# Fitting a nanobody to the helix and strand of a YCII-related domain

A glycine sits on the exposed face of a helix in our target, a YCII-related domain-containing protein from Actinomycetes. Having no side chain, it leaves the helix backbone open to a partner. Alanines and charged residues surround it, and a strand runs alongside.

Target sequence: MKYALVIFETDESRHRIRTDRVAHRAAYETWIGKIAAAGKLISGDALDTESASATTVRKTTEATPATVTYGPAHPGEETLGGWFVIDVADREEAVELAKGLGTLETIEIRPVLEGA

Starting nanobody: EVQLVESGGGLVQPGGSLTLSCAASGFSIIRATLAWYRQAPGKKRELVAGVTKDLDTAYMDSVKGRFTISRDNAKNSVYLQMNSLRAEDTAVYYCAAFEVSPHGNTTWYWGQGTLVTVSS

Folding the sequences together gives this model.
């Protein structure tokens, strides 16, 4: 079963990143490498989390032109930082894998909608 | 250009052994996770074995105790020792390397495959 692990940076995790970027990268490499070695990694990408890199388009009604703003769709404490898609037995396995990441990002776990 | 080149496939009798080799060029395997996949006719490609840069290994259940993955960073190569071969092991075997780029994106590299046939 496929699950998305959606990664959010927090104020605390950003502080840890700024303090030691090398250790942060190493934790991700170790964690995702184990998932990949077990044949459970489908895909994943990191996003630029600087606010200036985000652009948001909003649509509220068909009669209203779309609005364009610079910045994330949901400004706040948590910033979308990337995602991984994994193939595991069930939600409980996805949760256990997510706990294994040695950094402080928030991970939202959602099943991927699949045909059939 | 990045290349993974498999060798060592062939015809072998049940109970026999083969060693598959995969030589990487155009990148260093030092930071990569390395794996062997296989694809039998009419089946999906499946993980056989994987090894991390830290030497953690994983094996599919049906090959545990029979197959051994290893890596040699100095030779930029990954190996699969296959013992006690069975007819069910007949497949094209693919070498794969997984790497995280300096920017955090994930990349897979694949070889062209080597055929292993286990037949009386």
């Amino acid at each position: 079963m496929k699950y998305a692990l959606v990664i959010f940076e927090t104020d605390e995790s950003r502080h840890r990143i700024r303090t030691d970027r090398v250790a942060h990268r190493a934790a991700y490499e170790t964690w995702i490498g184990k998932i990949a070695a077990a044949g459970k990694l489908i895909s994943g990408d990191a996003l630029d989390t600087e606010s200036a890199s985000a652009t948001t388009v909003r649509k509220t009604t068909e009669a209203t032109p779309a609005t364009v703003t610079y910045g994330p769709a949901h400004p706040g404490e948590e910033t979308l930082g990337g995602w991984f898609v994994i193939d595991v037995a069930d939600r409980e396995e996805a949760v256990e894998l997510a706990k294994g990441l040695g950094t402080l990002e928030t991970i939202e776990i959602r099943p991927v909608l699949e045909g059939a | 250009e990045v290349q993974l080149v498999e060798s060592g496939g062939g015809l072998v009798q049940p109970g026999g052994s083969l060693t598959l080799s995969c030589a990487a060029s155009g990148f260093s395997i030092i930071r990569a996770t390395l794996a062997w996949y296989r694809q039998a006719p009419g089946k999906k490609r499946e993980l056989v074995a994987g090894v991390t840069k830290d030497l953690d290994t994983a094996y599919m259940d049906s090959v545990k105790g029979r197959f051994t993955i290893s890596r040699d960073n100095a030779k930029n190569s990954v190996y699969l020792q296959m013992n006690s071969l069975r007819a069910e092991d007949t497949a094209v075997y693919y070498c794969a390397a997984f790497e995280v780029s300096p920017h955090g994106n994930t990349t897979w590299y694949w070889g062209q495959g080597t055929l292993v046939t286990v037949s009386s």

All structures and binding effects described here are computed predictions, not laboratory measurements. Numbering runs sequentially along each chain and follows no antibody scheme.

At the start, binder T33 in CDR1 hydrogen-bonds to the backbone of that glycine, target G33, and rests against target A36 and A37. CDR2 and framework residue L47 cover target K34, A38 and G39. CDR3 reaches from target R25 on the helix to G44 and A46 on the strand. Each variant carries one or two swaps in the binder and is compared with the baseline, the best design so far.

## 1. V51H and N105M

In CDR2, V51 only grazes target A37, while N105 in CDR3 hydrogen-bonds to the backbone of target A46. Together, the swaps severely compromise predicted affinity.

No reliable binding pose emerges. Methionine cannot replace the amide's hydrogen bonding, and histidine may disturb CDR2, so either could be responsible.

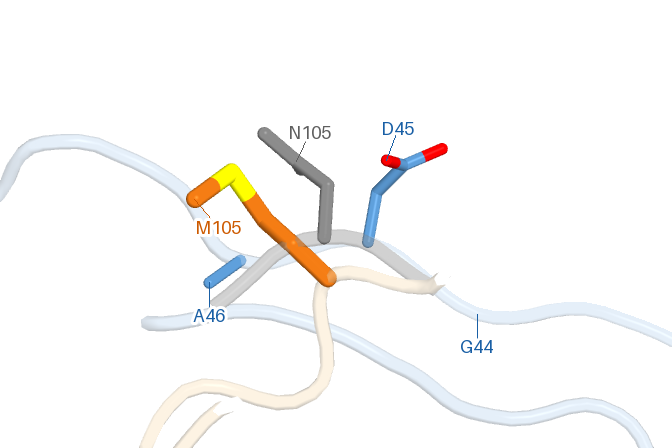
N105M beside target G44, D45 and A46, with the old side chain gray, the new one orange and target residues blue. In every panel, a dashed line is a polar contact in that particular model; some don't hold up in repeat predictions, and the text doesn't count them.

## 2. G50L and G104L

Both glycines lie just within reach of the target, G50 by its A37 and G104 by its A46. When these swaps are applied, binding should weaken greatly.

The model cannot place the nanobody with confidence. A glycine with little contact may have no spare room beside it, so either leucine could crowd the interface.

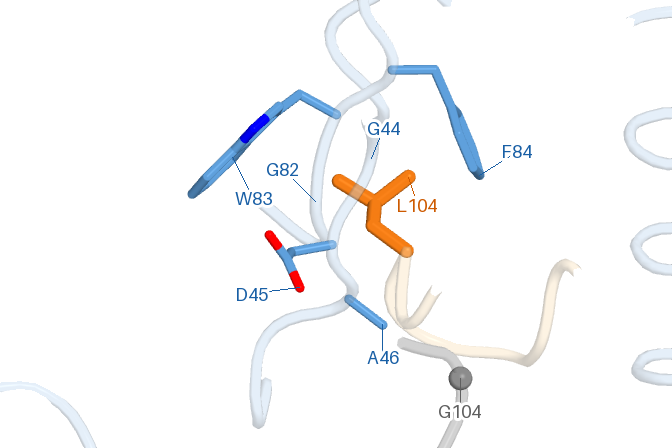
G104L, with the variant laid onto the baseline pose, near target G44, D45, A46, G82, W83 and F84.

## 3. N105L

This swap changes only the asparagine that bonds to the backbone of target A46. Predicted binding after N105L is much weaker.

Again there is no dependable pose. Leucine is close to asparagine in size but has no polar group, which suggests that this spot beside the strand needs a hydrogen-bonding side chain.

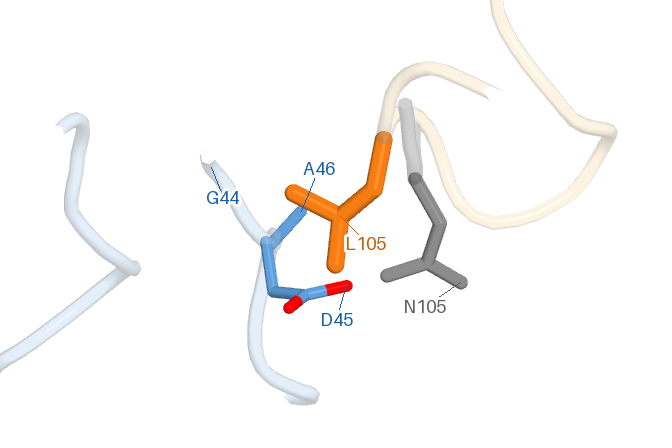
N105L, superimposed on the baseline pose, with target G44, D45 and A46.

## 4. T52E

In CDR2, T52 lies against target K34. Given T52E, the model expects sharply diminished binding.

Glutamate near lysine looks attractive on paper, yet no convincing complex forms. The position probably sits too close to the helix to house a long, charged side chain.

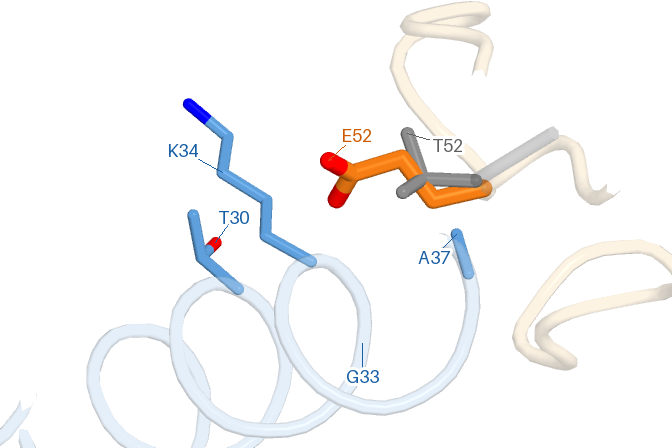
T52E with target T30, G33, K34 and A37.

## 5. T52I and F98L

Binder T52 leans on target K34, and F98 in CDR3 covers a hydrophobic patch of target I32, A36 and L41. This pair of swaps compromises predicted affinity.

I52 touches target G33 and K34, while L98 keeps only target L41. Among other shifts, binder T33 loses its hydrogen bond to target G33, and binder D56 its salt bridge to target K34. Those losses may outweigh the contacts gained, but neither swap can be singled out.

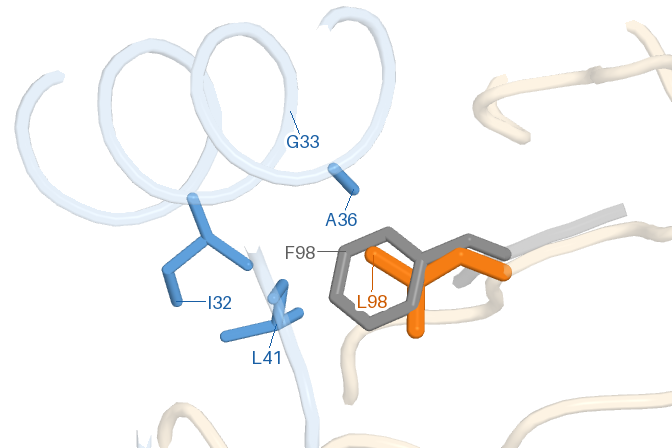
F98L with target I32, G33, A36 and L41.

## 6. D54E and T106S

Binder D54 scarcely reaches target T30. Binder T106 bonds to the backbone of target G44 and nestles against that residue and target F84. With both swaps applied, binding should persist roughly unchanged.

The longer E54 hydrogen-bonds to target T30. S106 keeps the backbone bond but loses the packing, as fits the removal of a methyl group. Gain and loss may cancel, and neither swap is kept.

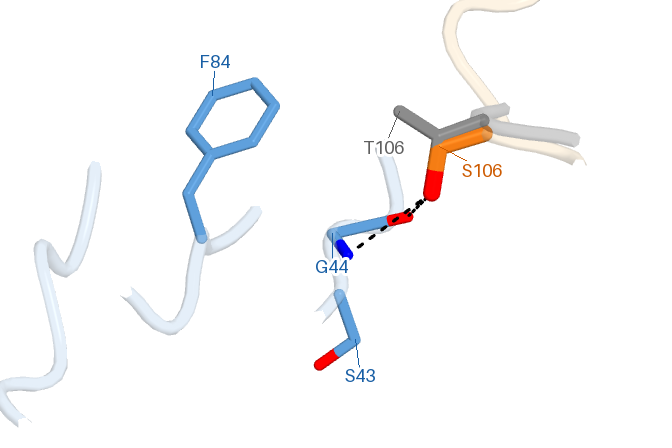
T106S with target S43, G44 and F84.

## 7. R31H and S101W

In CDR1, R31 forms a salt bridge with target E29 but lies near the like charge of target R25. Binder S101 hydrogen-bonds to that arginine through its backbone. Modelled binding after these swaps is far weaker.

H31 hydrogen-bonds to target E29, and W101 lies on target R25. Binder T33 and V100 lose their bonds to target G33 and R25, respectively. The bulky tryptophan may shift the loops, though histidine could contribute.

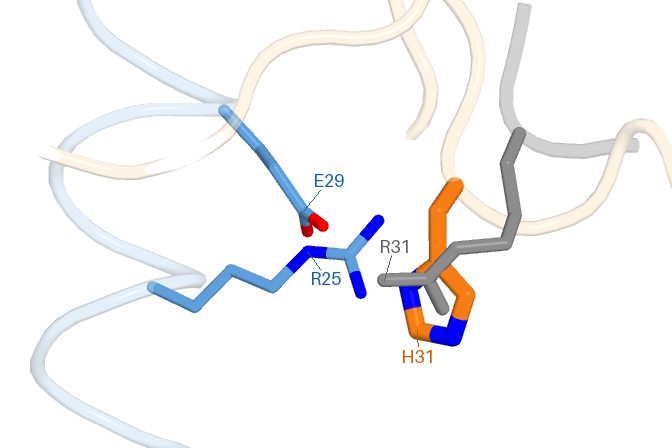
R31H with target R25 and E29.

## 8. R31D

Here the charge is reversed on the binder arginine that pairs with target E29 and sits near target R25. Given R31D, the model expects essentially unaltered binding.

D31 makes no lasting contact. However, binder K53 now pairs with target E29, and the backbone of binder P102 bonds to target R25. These contacts, with relief from repulsion, plausibly compensate. The baseline stays as it is.

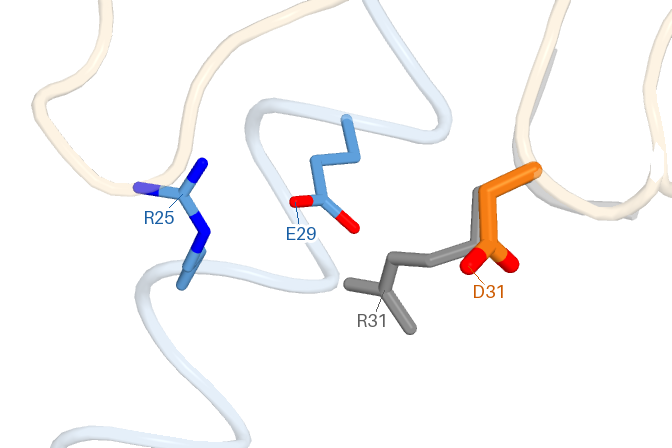
R31D with target R25 and E29.

## 9. T52R and S101N

Binder T52 contacts target K34, and the backbone of S101 bonds to target R25. The two swaps are predicted to cut affinity drastically.

The nanobody finds no trustworthy pose. Arginine would bring bulk and positive charge next to the target lysine, a plausible cause, although S101N is not tested alone.

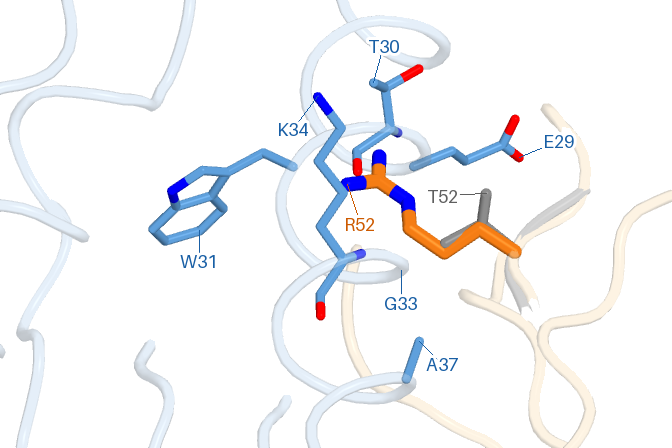
T52R, laid onto the baseline pose, with target E29, T30, W31, G33, K34 and A37.

## 10. G50K

In CDR2, G50 makes only glancing contact with target A37. When G50K is applied, the interaction should weaken greatly.

The nanobody adopts a different pose, in which K50 has no consistent partner. The likely reading is that the original arrangement leaves no room for a large side chain here.

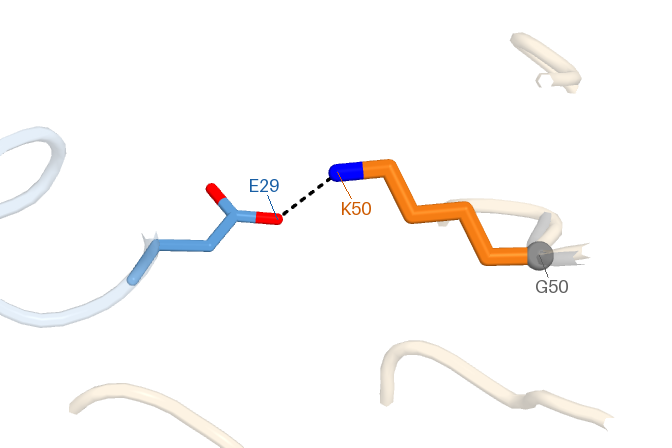
G50K with target E29, the old binder laid onto the new pose.

## 11. G50W and P102D

Binder G50 brushes target A37, and P102 in CDR3 brushes target R25. Computed binding after these swaps is much weaker.

There is no reliable complex to inspect. Tryptophan fits the pattern of crowding at position 50, but losing proline could also loosen CDR3.

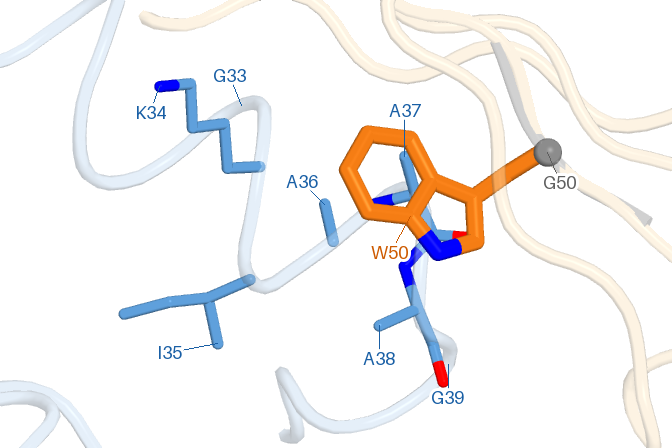
G50W, superimposed on the baseline pose, with target residues G33 through G39.

## 12. R31G and N105S

Binder R31 pairs with target E29, and N105 bonds to the backbone of target A46. Given both swaps, the model expects about the same binding.

G31 has no stable contact, S105 hydrogen-bonds to target D45, and the backbone of binder P102 gains a bond to target R25. Serine appears to preserve the polar role that leucine and methionine cannot. The starting design remains the baseline.

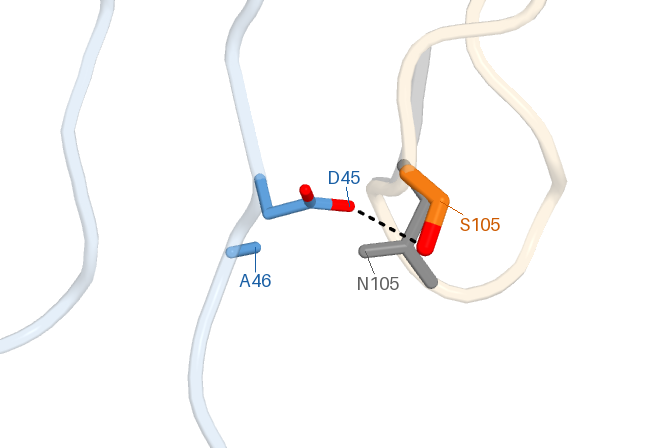
N105S with target D45 and A46.

## 13. D56S

In CDR2, D56 forms a salt bridge with target K34. The D56S swap severely compromises predicted affinity.

The short, neutral serine hardly reaches the lysine. A new salt bridge from binder K53 to target E29 apparently cannot compensate, which suggests that an acidic side chain matters at position 56.

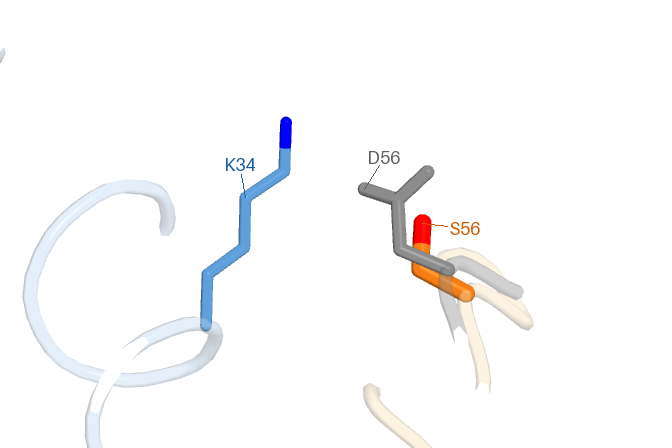
D56S with target K34.

## 14. F98V

The ring of binder F98 spans target I32, A36 and L41. When F98V is applied, binding should strengthen, and this variant becomes the baseline.

V98 touches only target A36, which binder W108 no longer contacts. In return, binder T33 and T52 settle against target G33, and binder V100 against target I32. A smaller hydrophobic residue probably lets its neighbors approach the helix more closely.

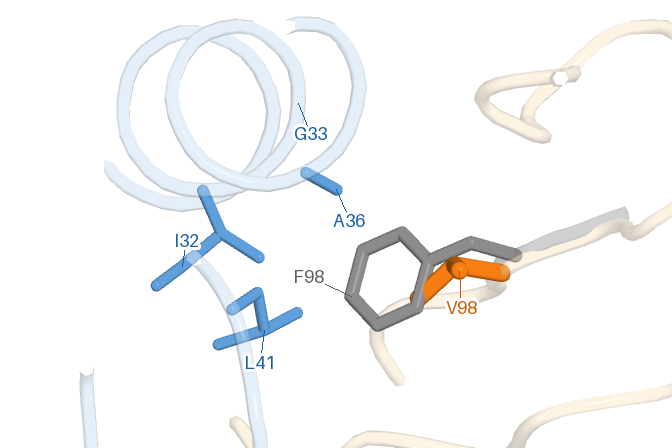
F98V with target I32, G33, A36 and L41.

## 15. W108F

In the new baseline, binder W108 rests on target L41 and hydrogen-bonds to the backbone of target I42. Predicted binding after W108F is about the same, and tryptophan is retained.

F108 loses the hydrogen bond but lies against both residues, perhaps an even trade. The salt bridge from binder D56 to target K34 also disappears, so that contact alone may not explain the cost of D56S.

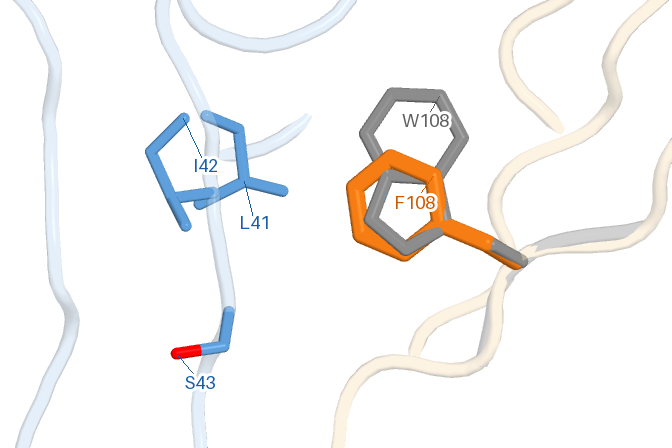
W108F with target L41, I42 and S43.

## 16. V98L and N105S

Binder V98 touches target A36, and N105 bonds to the backbone of target A46. Given these swaps, the model expects improved binding, and both are carried forward.

L98 reaches target L41 as well as A36, and S105 keeps the backbone bond. Binder W108 regains target A36, while binder T106 leaves target F84. Leucine may balance reach against bulk, but neither swap is isolated, and L98 also appears alongside T52I in a variant predicted to bind more weakly.

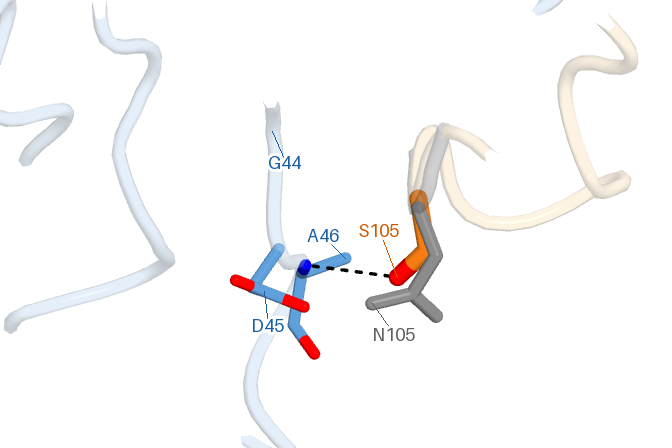
N105S with target G44, D45 and A46.

## What this target wants from a binder

The best design is variant 16. It differs from the start by F98L and N105S and is predicted to bind far better, with a confidently modelled interface.

Final sequence: EVQLVESGGGLVQPGGSLTLSCAASGFSIIRATLAWYRQAPGKKRELVAGVTKDLDTAYMDSVKGRFTISRDNAKNSVYLQMNSLRAEDTAVYYCAALEVSPHGSTTWYWGQGTLVTVSS

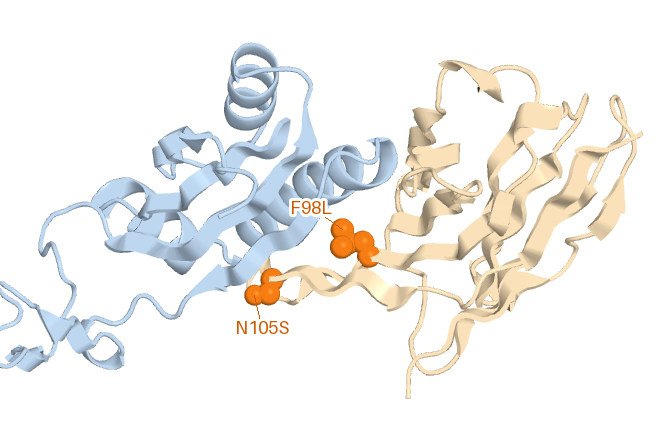
The final complex, with the target pale blue, the binder pale orange and the side chains that differ from the start as orange spheres.

The predictions favor a close fit against the target helix. Binder T33 and T52 sit against target G33, while binder L47 and A58 cover target A38. Keep glycine at position 50, compact threonine at 52 and aspartate at 56, facing target K34. At position 98, an aliphatic side chain smaller than phenylalanine appears to suit the patch around target A36 and L41.

Along the strand, the predictions favor hydrogen bonds to the target backbone: binder S105 to A46, T106 to G44 and W108 to I42. Position 105 seems to need a small polar residue, whereas 108 tolerates another aromatic ring. Over in CDR1, position 31 can give up its salt bridge at little predicted cost.

The swaps to avoid are those that put large side chains at 50, long charged ones at 52 or hydrophobic ones at 105, or that remove the acid at 56.